The starting design is a nanobody that meets its target, a DUF4258 domain-containing protein from Deinococcus, mainly through CDR2 and CDR3. Every structure and outcome here is a computational prediction, not an assay result.

Target: MNAAFDFTTEAVLDWEIEQIHRALDQGQLLFSRHALNELFNDALTEDEALDAISFYDHVSKDFPNNEQGRAAGINFEQTVERGTLRVKVGWRGNYLVITSMIL

Starting nanobody: QVQLQESGGGLVQAGSSLRLACAATGSTSSIKIIGWYRQAPGKQRGMVAIINSYGRTKYADSVKGRFTISRDNAKNTVYLQMNSLKPEDTATYYCHAKTFDTGYRSSSGEHYWGQGTQVTVSS

Numbering runs sequentially along each chain, without an antibody scheme. The binder's I33, I50 and N52 gather around target F55, and the rest of CDR2 reaches nearby helices. CDR3 runs along the target's strand from D57 to K61, while binder K32, K58 and K98 form salt bridges with target D14, D51 and D57, respectively. Each variant is made from the best design so far, the baseline, and compared with it.

## Variant 1: F100W

F100 in CDR3 rests against target Y56 and D57. What does the larger ring of F100W do?

Result: The replacement is predicted to be strongly deleterious. W100 touches only target Y56, and the salt bridges of binder K32 and K58 disappear, although others form. The extra bulk probably shifts the whole interface.

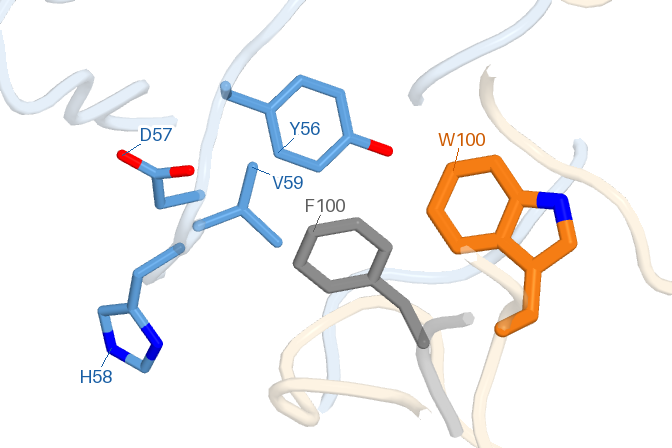
F100W beside target Y56 through V59, with the old side chain gray, the new one orange and the target blue. The close-ups each come from a single predicted structure, whose polar contacts are dashed; the description keeps to bonds found in a majority of the models.

## Variant 2: K32H

K32 in CDR1 pairs with target D14. How does K32H fare?

Result: The prediction is deleterious. H32 lies against target Y56 and hydrogen-bonds to its backbone, but the salt bridge goes, as does binder Y104's backbone bond to target V12. Histidine, shorter and mostly uncharged, seems a poor partner for the aspartate.

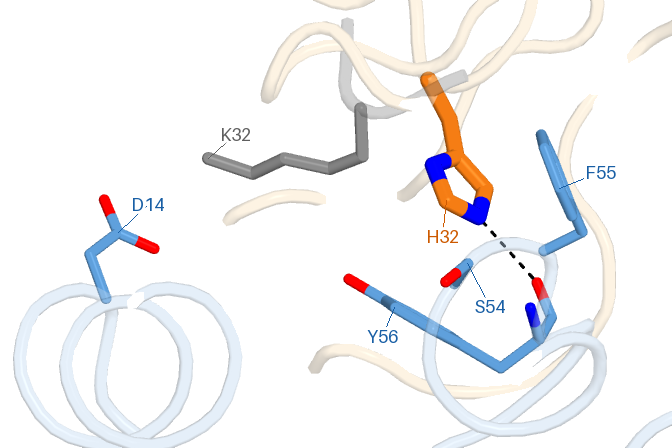
K32H with target D14, F55 and Y56.

## Variant 3: R56K, F100M, S107A

R56 in CDR2 contacts target L24, D51, S54 and F55. In CDR3, F100 touches target Y56 and D57, and S107 bonds through its backbone to target H58 and V59. What follows from R56K, F100M and S107A?

Result: Together they are predicted to be deleterious. K56 retains only target F55, M100 adds target H58, and A107 keeps the backbone bonds. Losing arginine's salt bridge and hydrogen bond may matter, but no replacement is isolated.

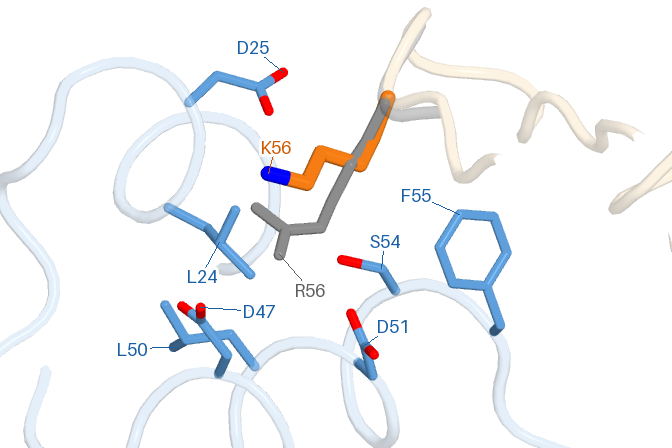
R56K with target L24, D51, S54 and F55.

## Variant 4: I33S, K98A, R105P

I33 in CDR1 touches target F55. In CDR3, K98 pairs with target D57, and R105 bonds to the backbone of target K61. What happens with I33S, K98A and R105P?

Result: This set is predicted to be strongly deleterious, and the binder cannot be placed reliably. It removes a hydrophobic side chain, a charge and, through proline, a backbone hydrogen-bond donor. Any of these could be responsible.

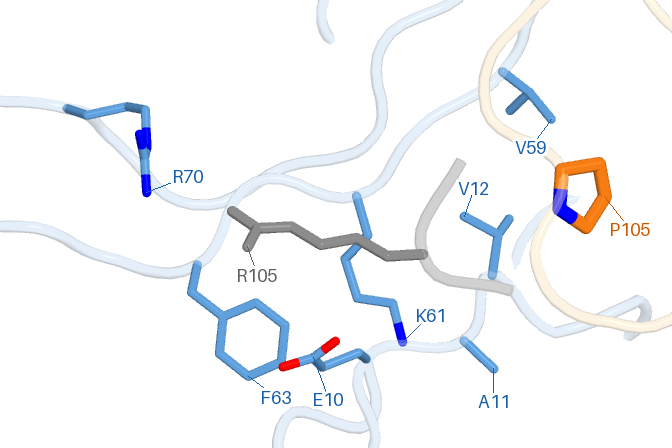
R105P laid onto the baseline's pose, near target E10, K61 and R70.

## Variant 5: G109L

G109 in CDR3 has no consistent contact with the target. What does G109L change?

Result: Leucine is predicted to be beneficial, and this variant becomes the baseline. L109 lies against target Y56 and D57 and forms a backbone hydrogen bond with the latter, while binder F100 moves to target V59. Replacing flexible glycine probably steadies the pairing with the target's strand.

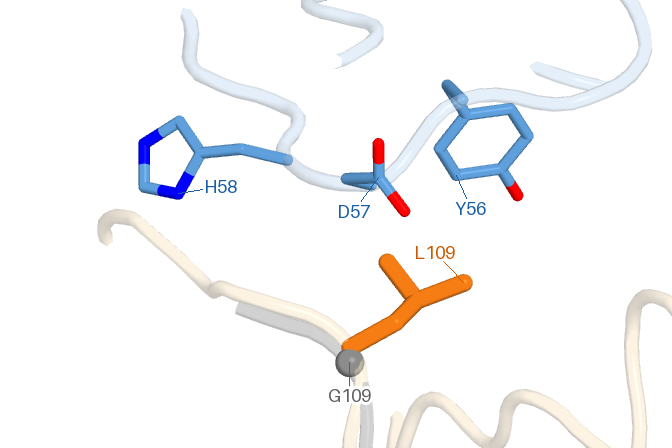
G109L with target Y56, D57 and H58.

## Variant 6: T102S

T102 in CDR3 leans on target D14. Does the methyl group removed by T102S matter?

Result: The change is predicted to be neutral, so threonine stays. S102 only grazes target A11 through D14, suggesting that the original contact contributes little.

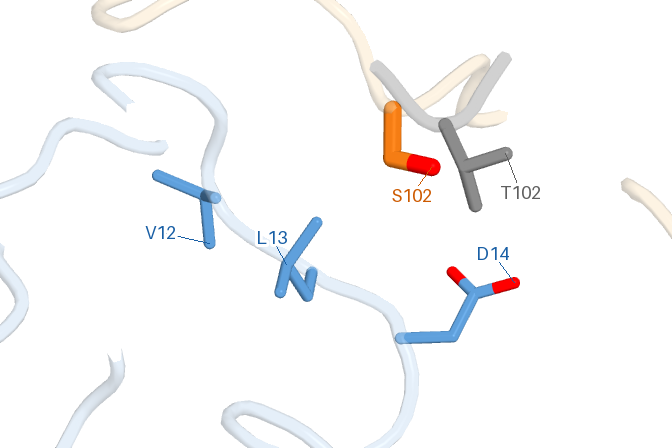
T102S with target V12, L13 and D14.

## Variant 7: I50V

I50 in CDR2 sits against target F55. What comes of shortening it with I50V?

Result: Valine is predicted to be neutral and is not kept. It still reaches target F55, and binder I33 now touches target Y56. Either branched hydrophobic residue appears adequate.

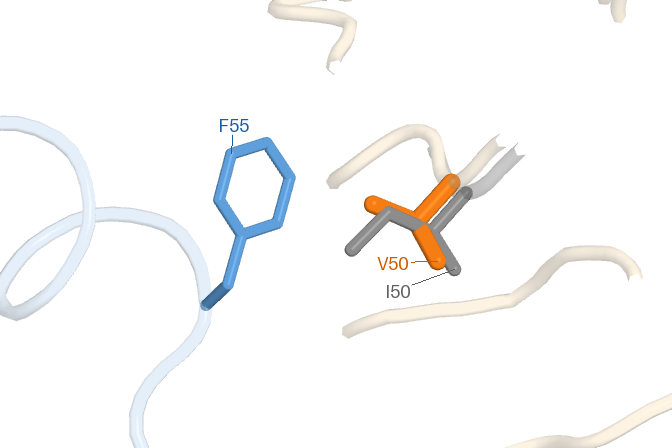
I50V with target F55.

## Variant 8: L109A

L109 touches target Y56 and D57 and bonds to the backbone of D57. What is the effect of L109A?

Result: Predicted to be beneficial, alanine enters the baseline. A109 keeps both interactions with target D57. Binder F100 returns to target Y56 and D57, and binder I33 reaches that tyrosine too. Alanine likely preserves the strand pairing while freeing space that leucine takes from its neighbors.

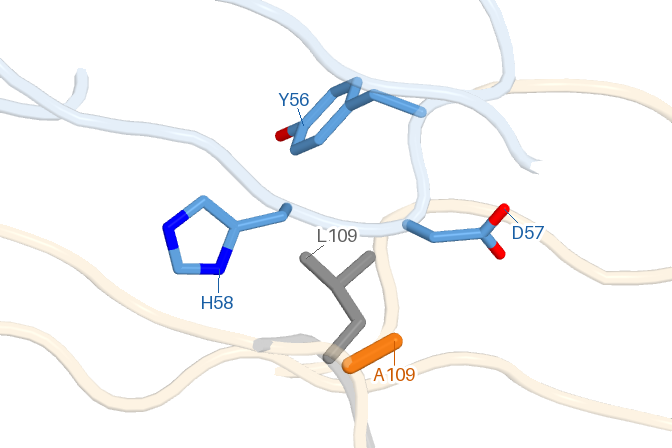
L109A with target Y56, D57 and H58.

## Variant 9: S108D

S108 in CDR3 hydrogen-bonds to target H58. How does the negative charge of S108D fit?

Result: The predicted effect is neutral, and serine remains. D108 bonds to the same histidine, so either small polar side chain seems to serve.

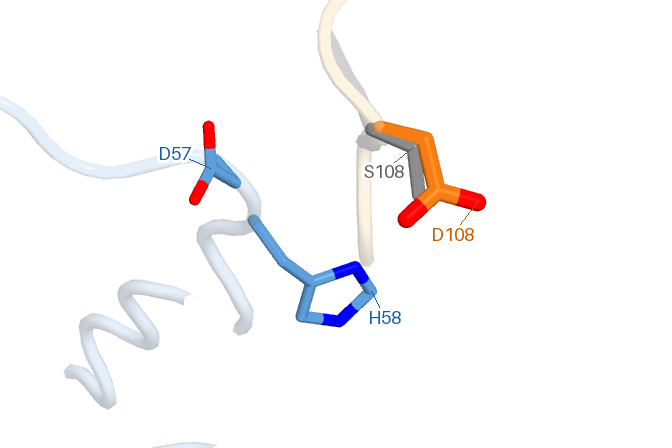
S108D with target D57 and H58.

## Variant 10: I33F

I33 now contacts target F55 and Y56. What does I33F do beside these rings?

Result: Phenylalanine is predicted to be deleterious. It keeps both contacts and adds target S54, so the contacts alone do not explain the outcome. A rigid ring may fit less comfortably than isoleucine.

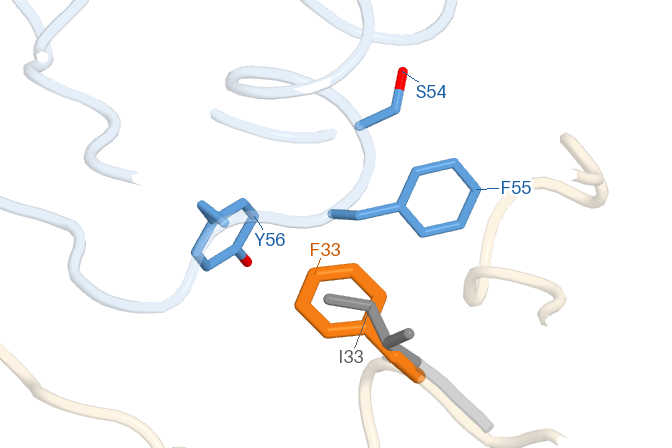
I33F with target S54, F55 and Y56.

## Variant 11: S107D

S107 uses its backbone to bond with target H58 and V59. How does S107D fare?

Result: Here the prediction is deleterious. The backbone bonds persist, although binder I33 loses target Y56. The cause is uncertain, but aspartate generally favors strand conformations poorly, and its charge may be unwelcome near this acidic surface.

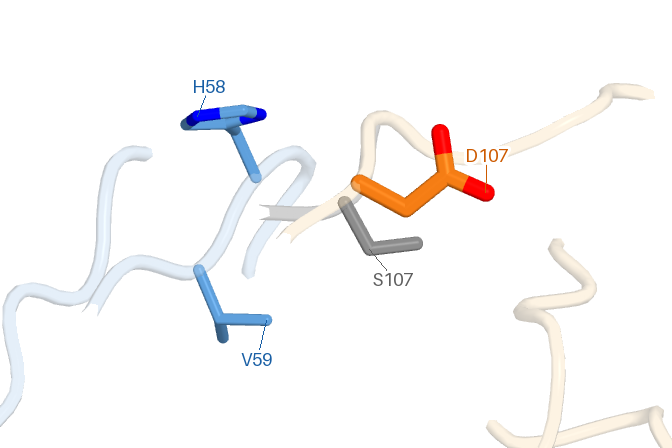
S107D with target H58 and V59.

## Variant 12: I51L, R105M, A109R

I51 in CDR2 only brushes target F55. R105 touches target E10 and F63 and bonds to target K61, while A109 pairs with target D57. What do I51L, R105M and A109R bring?

Result: The combination is predicted to be strongly deleterious, with no dependable placement of the binder. Arginine might crowd position 109, where alanine outperforms leucine, but the effects cannot be separated.

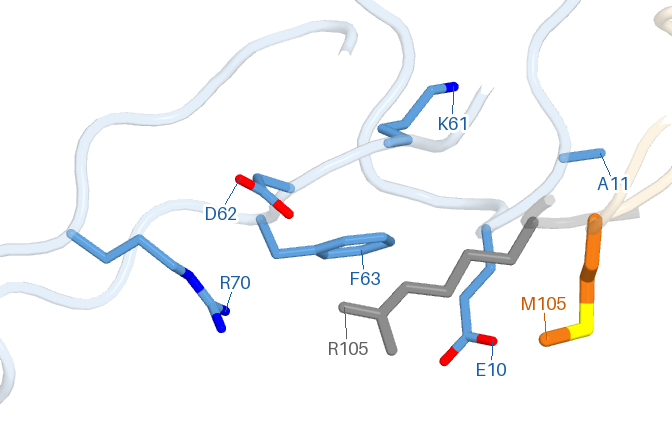
R105M with target E10, K61, F63 and R70.

## Variant 13: Y54Q, R56M, A109H

Y54 in CDR2 covers target H21, R22 and D25. R56 touches target L24 and F55 and bonds to target S54, and A109 meets target D57. What about Y54Q, R56M and A109H?

Result: These replacements are predicted to be strongly deleterious, leaving the binding arrangement uncertain. Both CDR2 contacts with the helix change while position 109 grows, so the cause remains open.

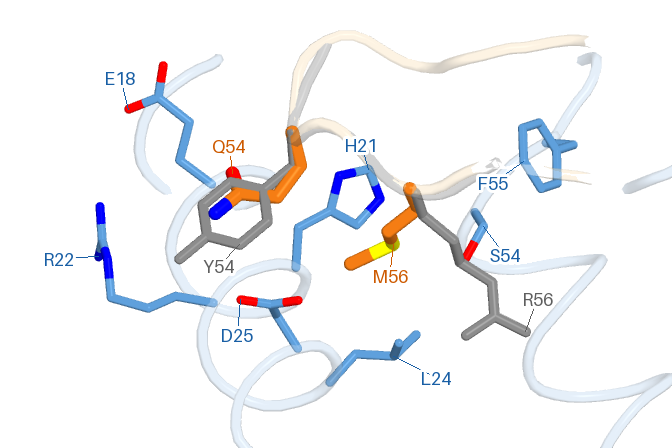
Y54Q and R56M with target H21, R22, L24, D25 and S54.

## Variant 14: Y54I, T99A, S107V

Y54 lies across target H21, R22 and D25, T99 in CDR3 has no regular target partner, and S107 bonds to target H58 and V59. How do Y54I, T99A and S107V fare?

Result: The trio is predicted to be beneficial, and all three join the baseline. I54 touches target H21 and D25, A99 stays out of contact, and V107 keeps the backbone bonds. Binder S106 trades target S60 for a hydrogen bond to target H58. Valine may favor the strand shape and isoleucine may suit the helix surface, but the credit cannot be divided.

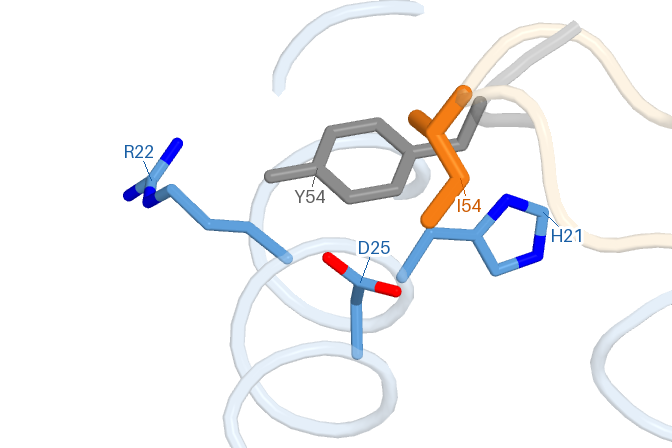
Y54I with target H21, R22 and D25.

## Variant 15: F100R

F100 rests against target Y56 and D57, with the acidic target D14 nearby. What does F100R do?

Result: Arginine is predicted to be strongly deleterious. It forms a salt bridge with target D14, bonds to the backbone of target V12 and touches target V59, but leaves target Y56 and D57. Binder I33 also loses the tyrosine. The new polar contacts apparently cannot replace phenylalanine's fit.

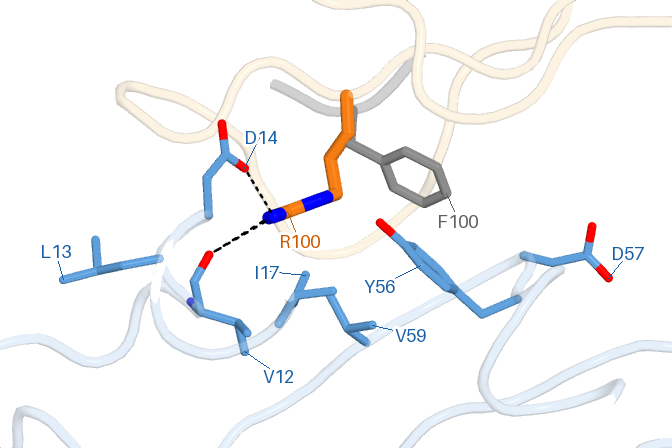
F100R with target V12, D14, Y56, D57 and V59.

## Variant 16: R105Q

R105 touches target E10 and F63, bonds to target K61 and sits near the like charge of target R70. What happens when R105Q removes its charge?

Result: The replacement is predicted to be neutral, so arginine stays. Q105 keeps the E10 contact and K61 bonds, losing both the F63 contact and the repulsion. These losses may cancel, or the backbone pairing may matter most.

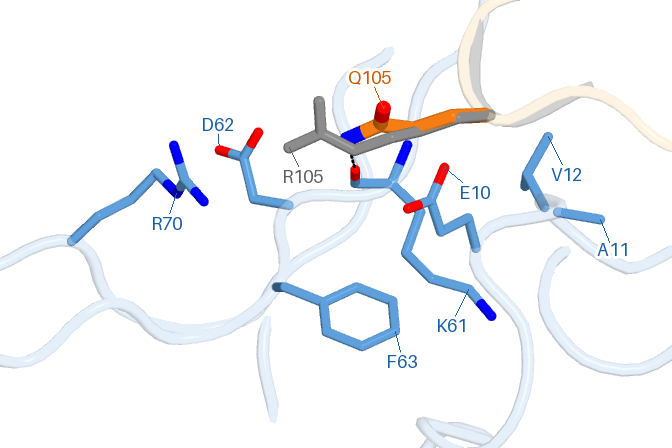
R105Q with target E10, K61, F63 and R70.

## Variant 17: I54D

I54 lies against target H21 and D25. What is the effect of I54D?

Result: A strongly deleterious effect is predicted. D54 holds no consistent target contact, and binder I33 loses target Y56. Repulsion from target D25, along with lost hydrophobic surface, probably drives this part of CDR2 away.

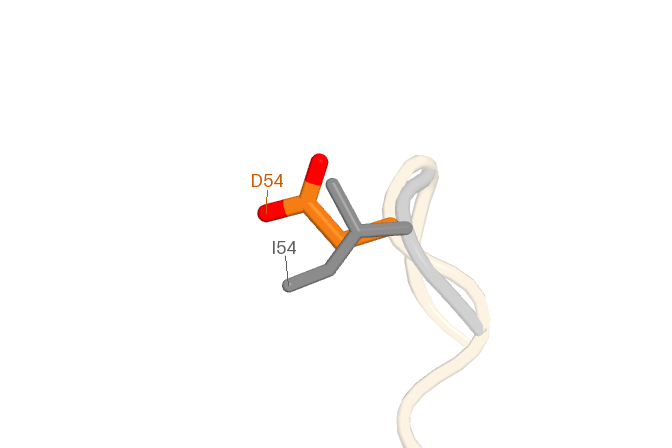
I54D with the old binder laid onto the new pose, and no target residue close enough to draw.

## Variant 18: K32L, I51W, I54T

K32 pairs with target D14, I51 skims target F55, and I54 contacts target H21 and D25. What follows from K32L, I51W and I54T?

Result: Jointly they are predicted to be deleterious. L32 merely grazes target Y56, and W51 stays marginal. T54 touches target H21 and hydrogen-bonds to target D25, which also gains a salt bridge with binder R56. The lost D14 salt bridge is a plausible cause, echoing K32H, though it is not isolated here.

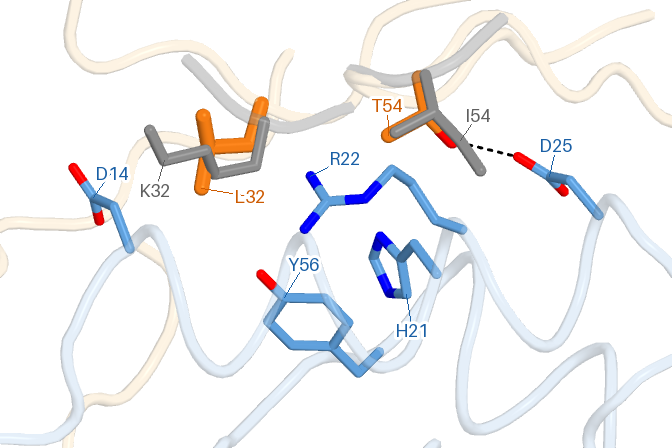
K32L and I54T with target D14, H21, D25 and Y56.

## Variant 19: G103I

G103 in CDR3 makes only glancing contact with target A11. What does G103I change?

Result: Isoleucine is predicted to be deleterious. It touches target V12 and bonds to its backbone, and binder R105 gains a backbone bond to target E10, but binder I54 loses target D25. The contacts give no clear explanation, though the loop may need glycine's flexibility.

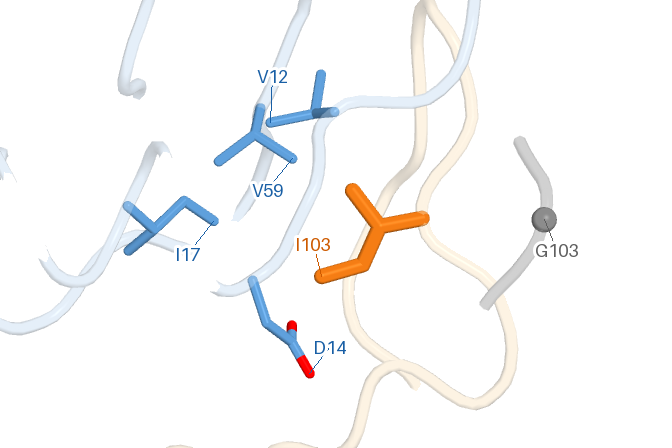
G103I with the old binder laid onto the new pose, near target V12, D14, I17 and V59.

## What this target wants

The best design is variant 14, carrying Y54I, T99A, S107V and G109A relative to the start. It is predicted to be far better than the starting nanobody, with a confidently modelled interface.

Final nanobody: QVQLQESGGGLVQAGSSLRLACAATGSTSSIKIIGWYRQAPGKQRGMVAIINSIGRTKYADSVKGRFTISRDNAKNTVYLQMNSLKPEDTATYYCHAKAFDTGYRSVSAEHYWGQGTQVTVSS

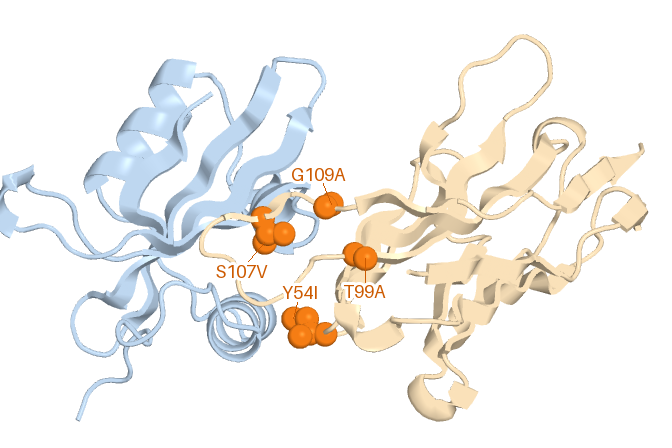
The final complex, with the target pale blue, the binder pale orange and side chains that differ from the start as orange spheres.

The predictions favor a CDR3 that pairs with the target's D57 to K61 strand through the backbones of binder positions 105, 107 and 109. Alanine is the preferred residue at 109, and valine at 107 belongs to the best combination. Position 105 accepts arginine or glutamine, 108 serine or aspartate, and 102 threonine or serine.

Around target F55 and Y56, they favor closely fitted hydrophobic side chains: isoleucine at binder position 33, isoleucine or valine at 50, and phenylalanine at 100. Isoleucine at 54 and arginine at 56 cover the neighboring helix. The best design also retains binder K32, K58 and K98 opposite target D14, D51 and D57, although only K32 is probed alone.

The predictions argue against aspartate at binder positions 54 and 107, larger rings at 33 and 100, arginine at 100, isoleucine at 103, and giving up the lysine at 32. Added contacts alone do not make a better design here, and preserving the fit around the target's aromatic pair and strand appears to matter more.